A binder to this bacterial DUF2241 domain-containing protein has to handle a surface of mixed chemistry. The site is mostly helical, with acidic and basic side chains set among valines, serines, alanine and glycine. Charged groups and exposed backbone need polar partners when they are covered, while the nonpolar patches between them need a close fit.

Target sequence: MPGETDLARMLATLDVVQRPGRFAFVTGEWPTLAADAAATIHEDEGPTYVVTTEQADAAGAPVDFEAAWLTLTVHSALEAVGLTAAFSAVLGEAGIPCNVLAGYHHDHLLVPADRADEAVSVLRSLAG

Starting nanobody (VHH): EVQLVESGGGLVQAGGSLRLSCVASGITVEDRRMAWYRQPPGNERDWVATITPELTVYADSVKGRFTVSRDNAKNTLYLQMNSLEPEDTATYYCWDSSLDIWGQGTLVTVSS

Predicted complex (target, then binder):
Amino acid sequence: MPGETDLARMLATLDVVQRPGRFAFVTGEWPTLAADAAATIHEDEGPTYVVTTEQADAAGAPVDFEAAWLTLTVHSALEAVGLTAAFSAVLGEAGIPCNVLAGYHHDHLLVPADRADEAVSVLRSLAG
Amino acid sequence: EVQLVESGGGLVQAGGSLRLSCVASGITVEDRRMAWYRQPPGNERDWVATITPELTVYADSVKGRFTVSRDNAKNTLYLQMNSLEPEDTATYYCWDSSLDIWGQGTLVTVSS
């Protein structure tokens, strides 16, 4: 199966890098965050910004969920089948909430900050 | 009522071994998502190991030295700790992920 072969190779070379700092998802009119957000999603209810907790605090934006930012080092394949399902399944097996940001070059995962070390170990288990 | 009770802690010399037990009541340990954490003196709790039906994973600092297992007949989760180092000194807690229930902890002191 072609997709399975590509997936197996991608999983075998999977590694995870943690971006320094803690991150938050915020919404609303935050002019200072719009310029510097690490990610932005435009939704019908308004923008979502992914920013550091320091940025959110400085702007006065509420932080409900503190996240660690994990980047999968394998190159993102937006048309690939199975990669998102694989890492979502293994994090789900461990009971770790996962918020996926699909970048052009890499997939990024935001997980609870206090479970980052566990999440990294769980993701690395996919490599065998 | 669900309870987790850890035991097996104590004083051990560096290089030694201990086995910790976490006895559950009110739930069965079989097929549950459970973990060991530790809290070094004056520090926050650190993740040690997680066991689920499909996987077992360890923190890098303990990989190769610690092993988590369960004995369904005794309704007990174990943490076998080998090659202990002074940095392993902590209160060890077992945790059930789904219920977010913690035990009271058992103290392990590793002397140099």

Residues are numbered sequentially along each chain, without an antibody numbering scheme. All structures and outcomes here are computed predictions, and none is a laboratory measurement.

In the starting model, the binder's CDR1 places Arg33 against target Ala94 and Gly95. In CDR2, Thr52, Glu54 and Leu55 gather around target Glu93, Thr50 reaches target Glu118, and Val57 and Tyr58 meet the helix bearing target Ser121. Framework Trp47 lies on that same helix, and Trp95 of CDR3 rests on target Arg115. Each step makes one mutation in the binder and is compared with the baseline, the best design up to that point.

## Step 1: Thr50Leu

Thr50Leu makes predicted binding much weaker. The binder's Thr50 hydrogen bonds to target Glu118, and with leucine there the model finds no reliable arrangement of the complex. Leucine has no hydroxyl to offer the carboxylate, which may explain the loss. The starting design remains the baseline.

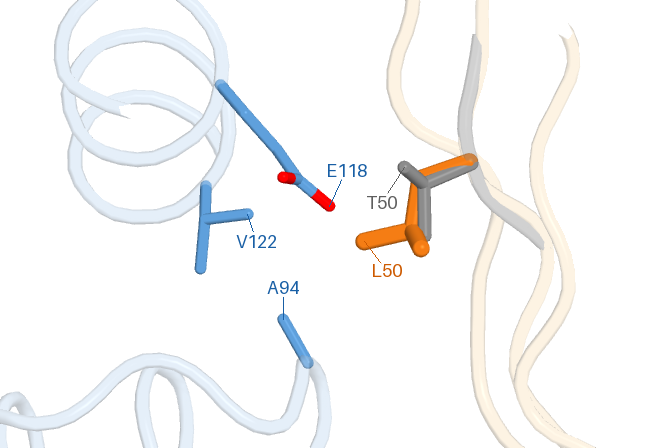
Thr50Leu overlaid on the earlier pose near Ala94, Glu118 and Val122, with the old side chain gray, the new one orange and target residues blue. Throughout, dashed lines are the polar contacts of just the one model drawn; the text counts only contacts that most of the models share.

## Step 2: Arg33Ile

With Arg33Ile, predicted binding is far weaker. The binder's arginine lies against Ala94 and Gly95, where a target helix gives way to a loop, but the isoleucine variant has no dependable placement. A short, branched hydrocarbon apparently cannot replace arginine's reach and polar tip, so Arg33 stays.

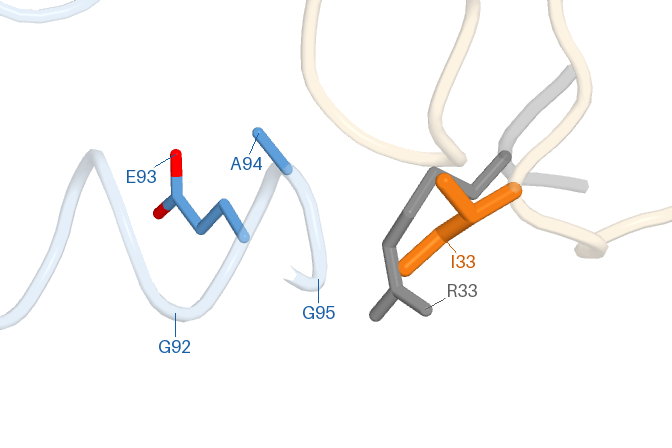
Arg33Ile beside target Gly92, Glu93, Ala94 and Gly95.

## Step 3: Ser97Gln

Ser97Gln gives stronger predicted binding. Serine at this CDR3 position only grazes target Ala94 and Arg115. Glutamine packs against target Gly95 and hydrogen bonds both to its backbone and to target Arg115. The longer side chain seems to bring an amide, which can both donate and accept, within reach of these partners. The binder's Arg33 also gains a hydrogen bond to the backbone of target Gly92. This variant becomes the baseline.

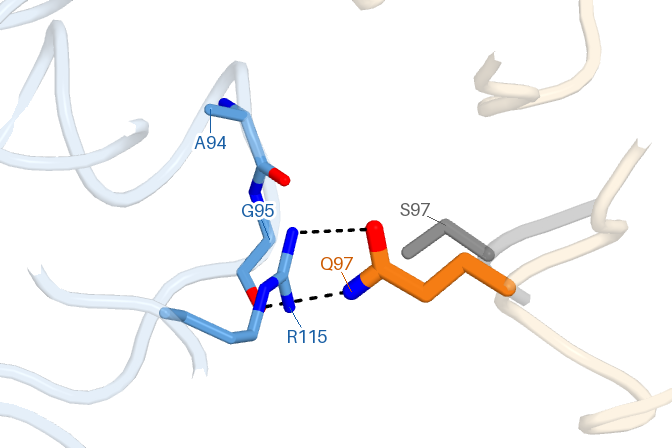
Ser97Gln with target Ala94, Gly95 and Arg115.

## Step 4: Leu55Gly

Predicted binding is much weaker with Leu55Gly. In the baseline, this CDR2 leucine packs against target Val90 and Glu93, while the glycine variant cannot be positioned with confidence. Removing the side chain takes away a fitted nonpolar surface and may also loosen the loop. Leucine is kept.

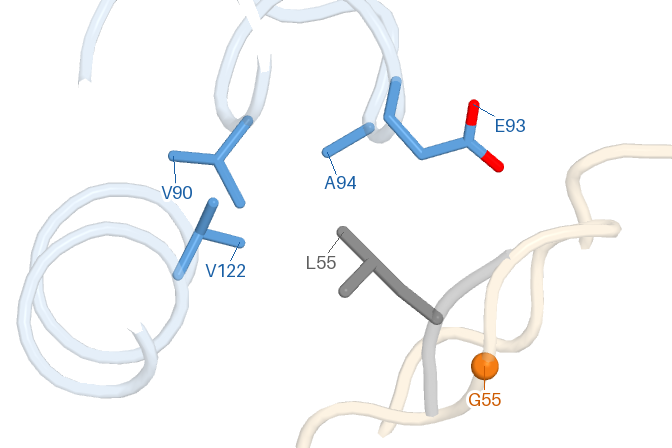
Leu55Gly overlaid on the earlier pose, with target Val90, Glu93, Ala94 and Val122.

## Step 5: Thr52Lys

Thr52Lys leaves predicted binding far weaker. The binder's Thr52 both packs against target Glu93 and hydrogen bonds to it, and the lysine variant yields no trustworthy complex. An opposite charge looks attractive on paper, but this position probably needs a compact group at close range. The baseline is unchanged.

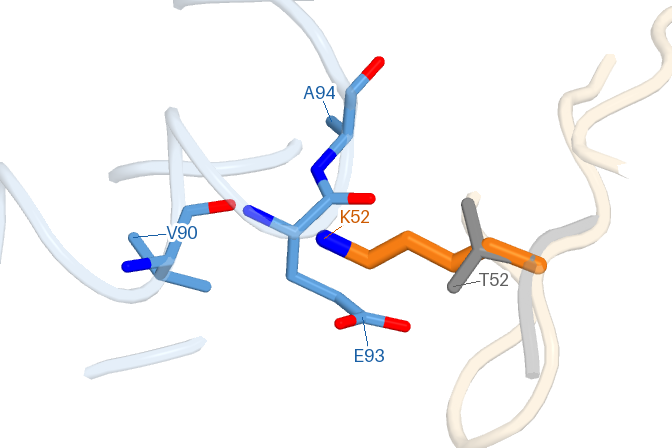
Thr52Lys overlaid on the earlier pose, near target Val90, Glu93 and Ala94.

## Step 6: Arg33Leu

For Arg33Leu, predicted binding is much weaker. In the current baseline, the binder's Arg33 hydrogen bonds to the backbone of target Gly92 and Glu93 and packs along target Glu93, Ala94 and Gly95. With leucine, the binding geometry is unresolved. Carbonyls near the end of a helix often lack partners, and leucine cannot donate to them. The mutation is dropped.

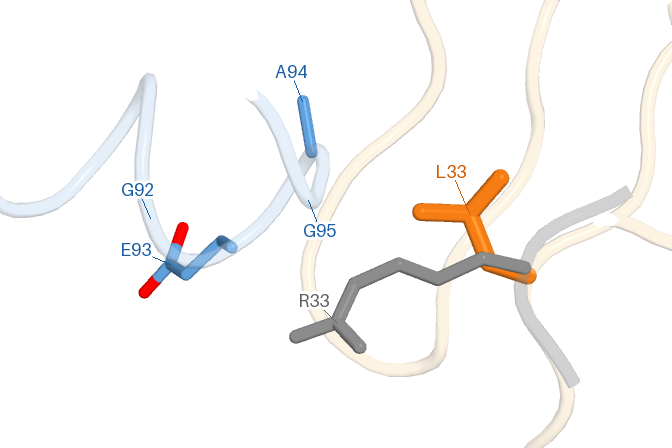
Arg33Leu next to the target stretch from Gly92 to Gly95.

## Step 7: Arg33Tyr

Arg33Tyr makes predicted binding far weaker. The ring still covers target Ala94 and Gly95, but arginine's hydrogen bonds to the backbone are gone. CDR2 adjusts as well: Thr52 trades its hydrogen bond to target Glu93 for one to that residue's backbone, Glu54 loses its own bond to Glu93, and Leu55 leaves target Val90. Thr52 and Leu55 now touch target Ala94, which apparently does not compensate. Arginine is retained.

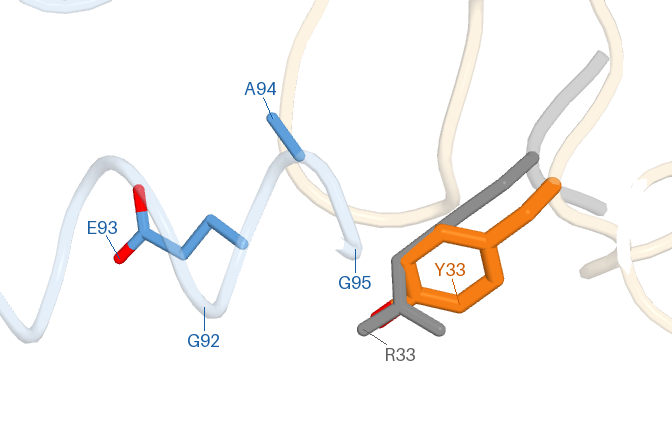
Arg33Tyr with target Gly92, Glu93, Ala94 and Gly95.

## Step 8: Thr52Asn

With Thr52Asn, predicted binding is much weaker. Asparagine only brushes target Glu93 and Ala94, without threonine's hydrogen bond. The binder's Glu54 also loses its backbone hydrogen bond to Glu93, and Leu55 comes away from target Val90 and Glu93. Polarity alone seems insufficient, and threonine's shape may help seat the whole loop. Thr52 stays.

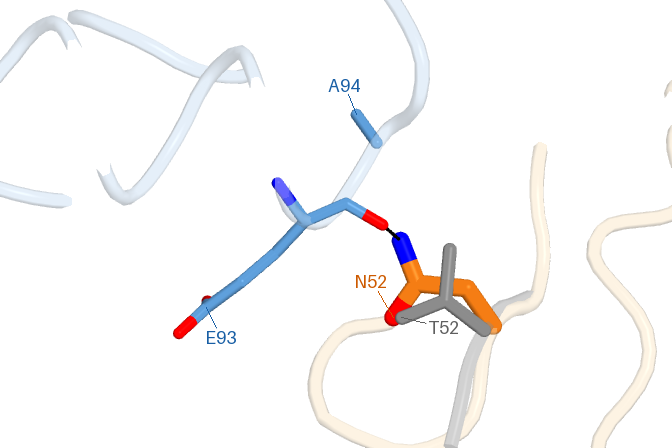
Thr52Asn beside target Glu93 and Ala94.

## Step 9: Arg33Ser

Predicted binding is far weaker after Arg33Ser, and the model settles on no convincing complex. Serine can donate a hydrogen bond, but it is probably too short to reach the backbone of target Gly92 and Glu93 or to cover target Ala94 and Gly95 as arginine does. The baseline holds.

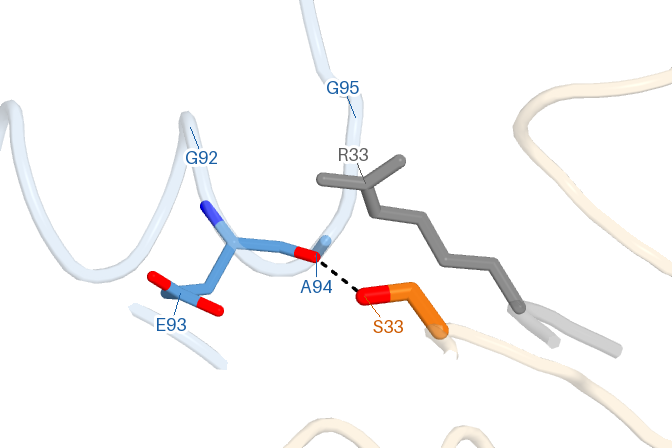
Arg33Ser and target residues Gly92 through Gly95.

## Step 10: Gln97Tyr

Gln97Tyr gives much weaker predicted binding. The binder's glutamine links the backbone of target Gly95 with target Arg115, whereas the tyrosine variant has no secure docking position. Where serine seems too short for this role, a rigid ring may be too bulky or may hold its hydroxyl in the wrong place. Gln97 is kept.

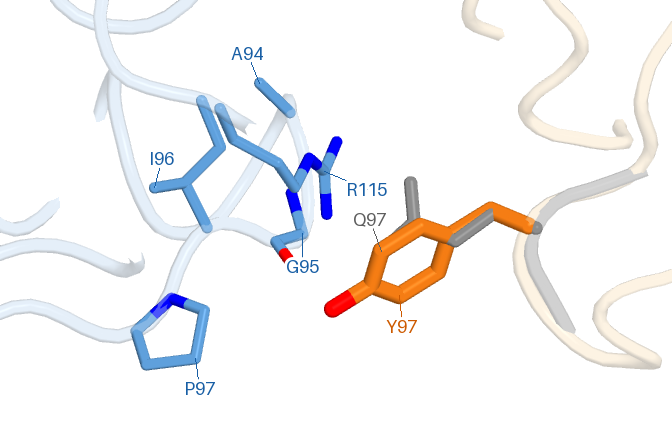
Gln97Tyr overlaid on the earlier pose, among target Ala94, Gly95, Ile96, Pro97 and Arg115.

## Step 11: Thr52Ile

Thr52Ile makes predicted binding much weaker. Isoleucine is branched like threonine and packs against target Glu93 and Ala94, but it cannot form the side-chain hydrogen bond. The binder's Glu54 loses contact with Glu93, and Leu55 with target Val90. Together with lysine and asparagine, this suggests that the position needs both the hydroxyl and the compact shape, so threonine remains.

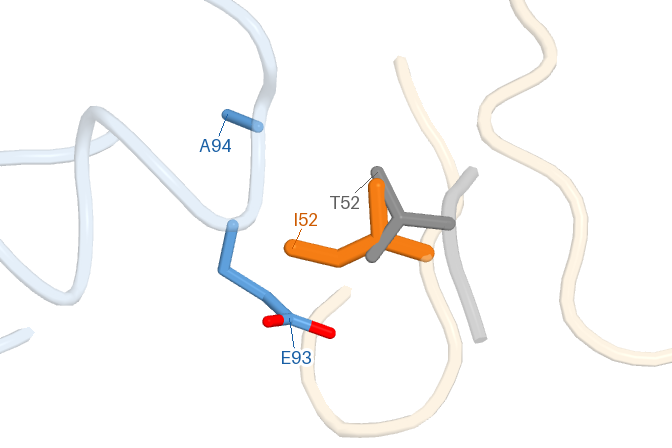
Thr52Ile with target Glu93 and Ala94.

## Step 12: Arg33Phe

With Arg33Phe, predicted binding is far weaker. As with tyrosine, the ring lies on target Ala94 and Gly95 without bonding to the backbone. The binder's Thr52 again switches to the backbone of target Glu93, Glu54 loses its hydrogen bond, and Leu55 moves from target Val90 to Ala94, which Thr52 also touches. The shared pattern suggests that a ring here disturbs CDR2, with or without a hydroxyl. The variant is set aside.

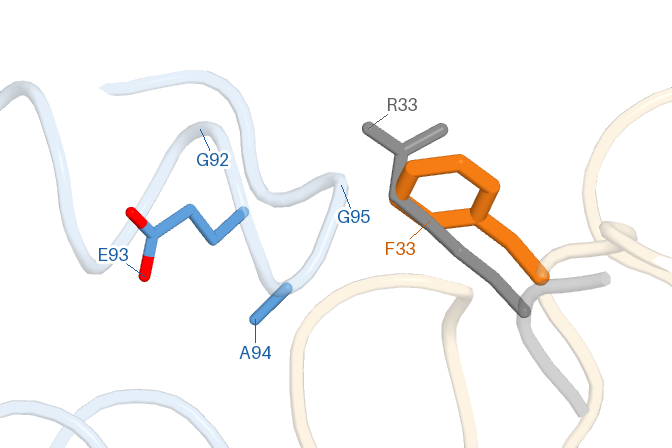
Arg33Phe near target Gly92, Glu93, Ala94 and Gly95.

## Step 13: Arg33Lys

Predicted binding is much weaker with Arg33Lys, and the placement of the binder becomes uncertain. Lysine preserves the positive charge and much of the length, so those properties appear not to be enough. Arginine's broad, flat guanidinium group may be what allows it to engage the backbone of target Gly92 and Glu93 together. Arg33 stays.

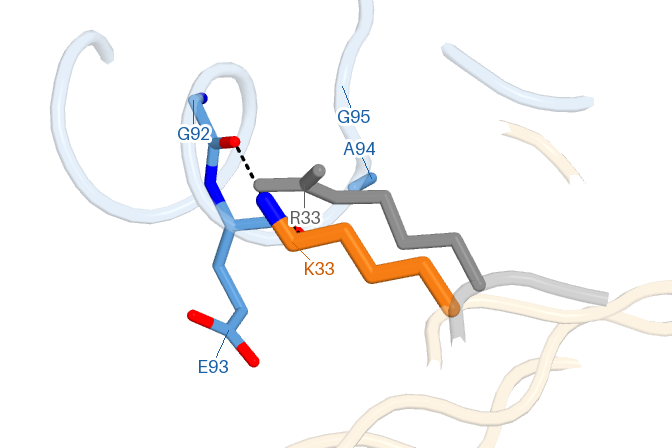
Arg33Lys alongside the target segment Gly92 to Gly95.

## Step 14: Glu54Asp

Glu54Asp leaves predicted binding about the same. This CDR2 residue hydrogen bonds to target Glu93 through its own backbone, and aspartate preserves that bond and the packing. Its carboxylate sits close to the like charge of Glu93, with no evident net cost relative to glutamate. The baseline keeps Glu54.

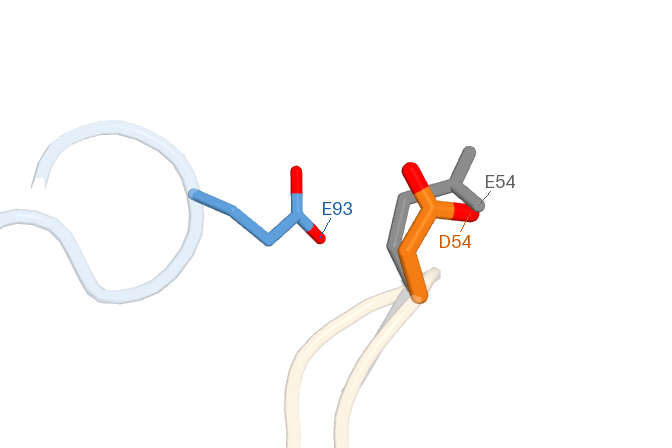
Glu54Asp beside target Glu93.

## Step 15: Tyr58Leu

With Tyr58Leu, predicted binding is essentially unchanged. Tyrosine's backbone hydrogen bonds to target Ser121, while leucine makes only glancing contact there. Meanwhile the binder's Gln97 shifts its hydrogen bond from the backbone of target Gly95 to that of Ala94. Neither the ring nor the bond to Ser121 appears essential, but the mutation brings no gain and is not carried forward.

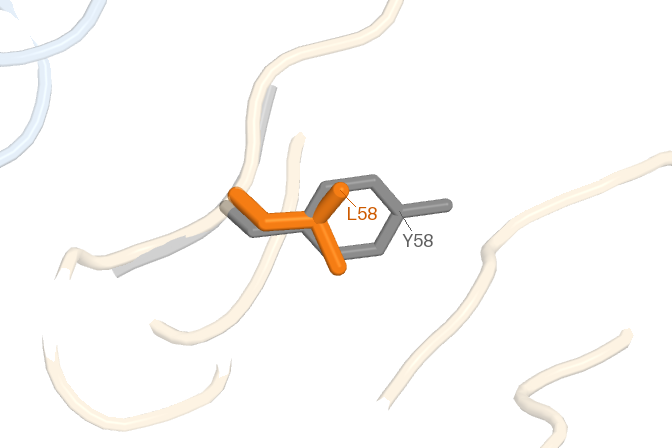
Tyr58Leu, with no target residue near enough to be drawn.

## Step 16: Leu55Tyr

Leu55Tyr gives far weaker predicted binding. Leucine fits against target Val90 and Glu93, but no credible complex emerges with tyrosine. Since glycine also fares poorly, the space seems to suit a medium-sized aliphatic side chain, with the ring perhaps too large. Leu55 is retained.

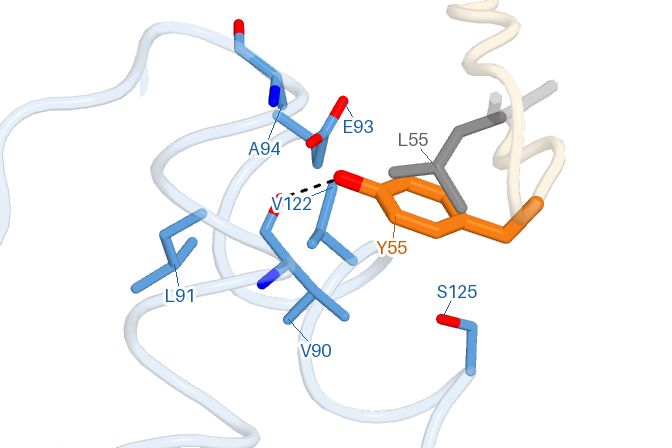
Leu55Tyr among target Val90, Leu91, Glu93, Ala94, Val122 and Ser125.

## Step 17: Thr50Gly

For Thr50Gly, predicted binding is much weaker, and the model cannot place the binder reliably. Glycine, like leucine, lacks the hydroxyl that bonds to target Glu118. Similar losses with a smaller and a larger residue point to that hydrogen bond, although shape may contribute too. The baseline keeps Thr50.

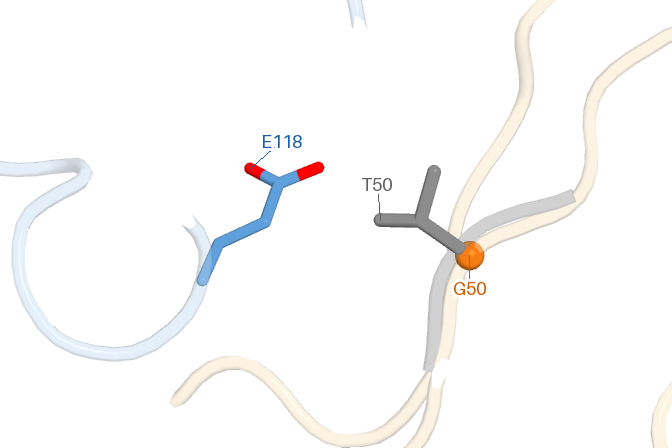
Thr50Gly overlaid on the earlier pose, next to target Glu118.

## Step 18: Arg33His

Arg33His makes predicted binding far weaker. Histidine only skims target Glu93, Ala94 and Gly95 and makes none of arginine's hydrogen bonds to the backbone, while the binder's Leu55 loses target Val90. The imidazole can donate hydrogen bonds but probably lacks the reach. Arginine stays in place.

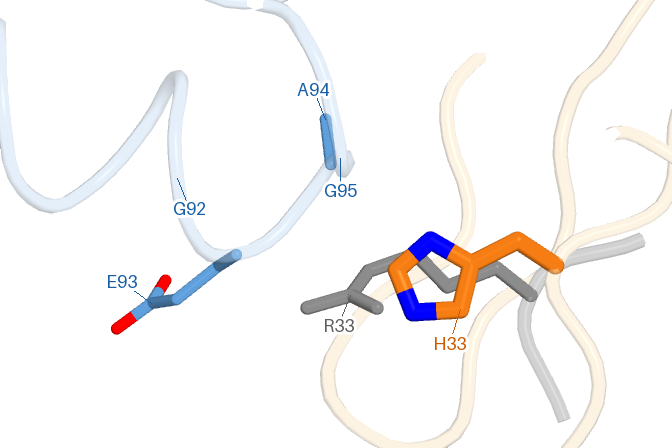
Arg33His with target Gly92, Glu93, Ala94 and Gly95.

## Step 19: Glu54Lys

Predicted binding is stronger with Glu54Lys. Lysine keeps the backbone hydrogen bond and the packing against target Glu93, while the binder's Leu55 loses its contact with target Val90. No salt bridge to Glu93 appears, so the contacts alone do not explain the gain. A plausible reason is that a positive charge suits the neighborhood of Glu93 better than the negative charge of either glutamate or aspartate. This variant becomes the baseline.

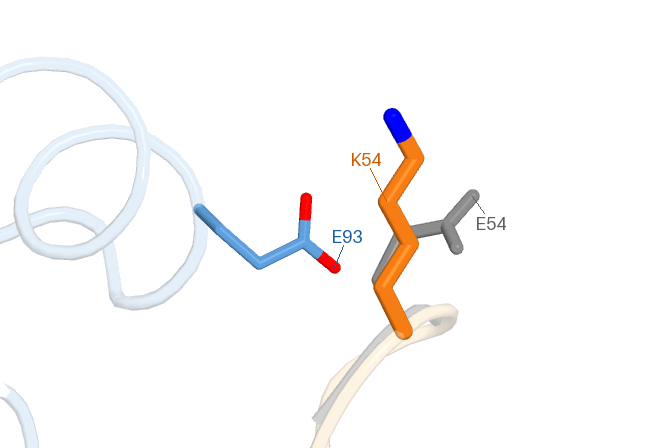
Glu54Lys beside target Glu93.

## The resulting design

The best design overall is Glu54Lys/Ser97Gln. Its predicted binding is much stronger than that of the starting nanobody, and its interface is modelled with confidence.

Final sequence: EVQLVESGGGLVQAGGSLRLSCVASGITVEDRRMAWYRQPPGNERDWVATITPKLTVYADSVKGRFTVSRDNAKNTLYLQMNSLEPEDTATYYCWDQSLDIWGQGTLVTVSS

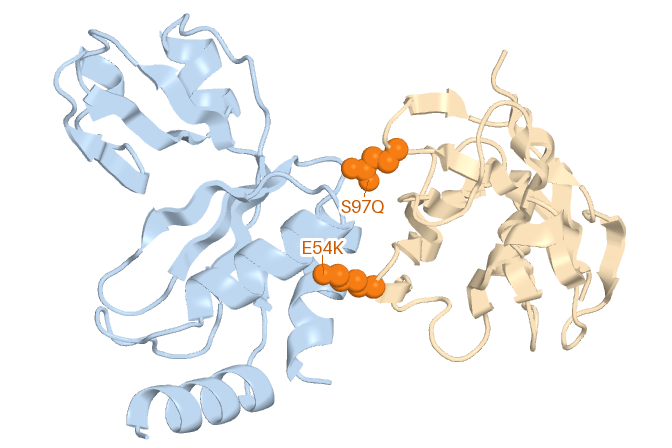
The whole final complex, with the target pale blue, the binder pale orange and the side chains of Lys54 and Gln97 as orange spheres.

## What this target wants

The predictions favor a closely fitted grip on the target stretch from Gly92 to Gly95. At binder position 33 they favor arginine over every aliphatic, aromatic, polar or basic replacement tried. Its hydrogen bonds to the target backbone are a tempting explanation, but the final model shows only packing there, so reach and shape may matter as much. At position 97 they favor glutamine, whose amide connects the backbone of target Gly95 with target Arg115.

In CDR2, the predictions favor compact hydroxyl-bearing residues, Thr50 for target Glu118 and Thr52 for target Glu93, along with a medium-sized nonpolar side chain, Leu55. Position 54 bonds through its backbone and does better with lysine than with an acid. Position 58 accepts leucine as well as tyrosine.

The final model also has binder Trp47 on target Asp117, Glu118 and Ser121, binder Val57 on target Ser121 and Val122, binder Trp95 on target Arg115, and a salt bridge from binder Asp60 to target Arg124. These binder positions are never mutated, so their importance is untested.

The predictions argue against aromatic rings at binder positions 33, 55 and 97, against glycine at 50 or 55, and against giving up either threonine's hydroxyl. They also warn against choosing by charge alone: near the same target Glu93, lysine makes predicted binding stronger at position 54 and much weaker at position 52.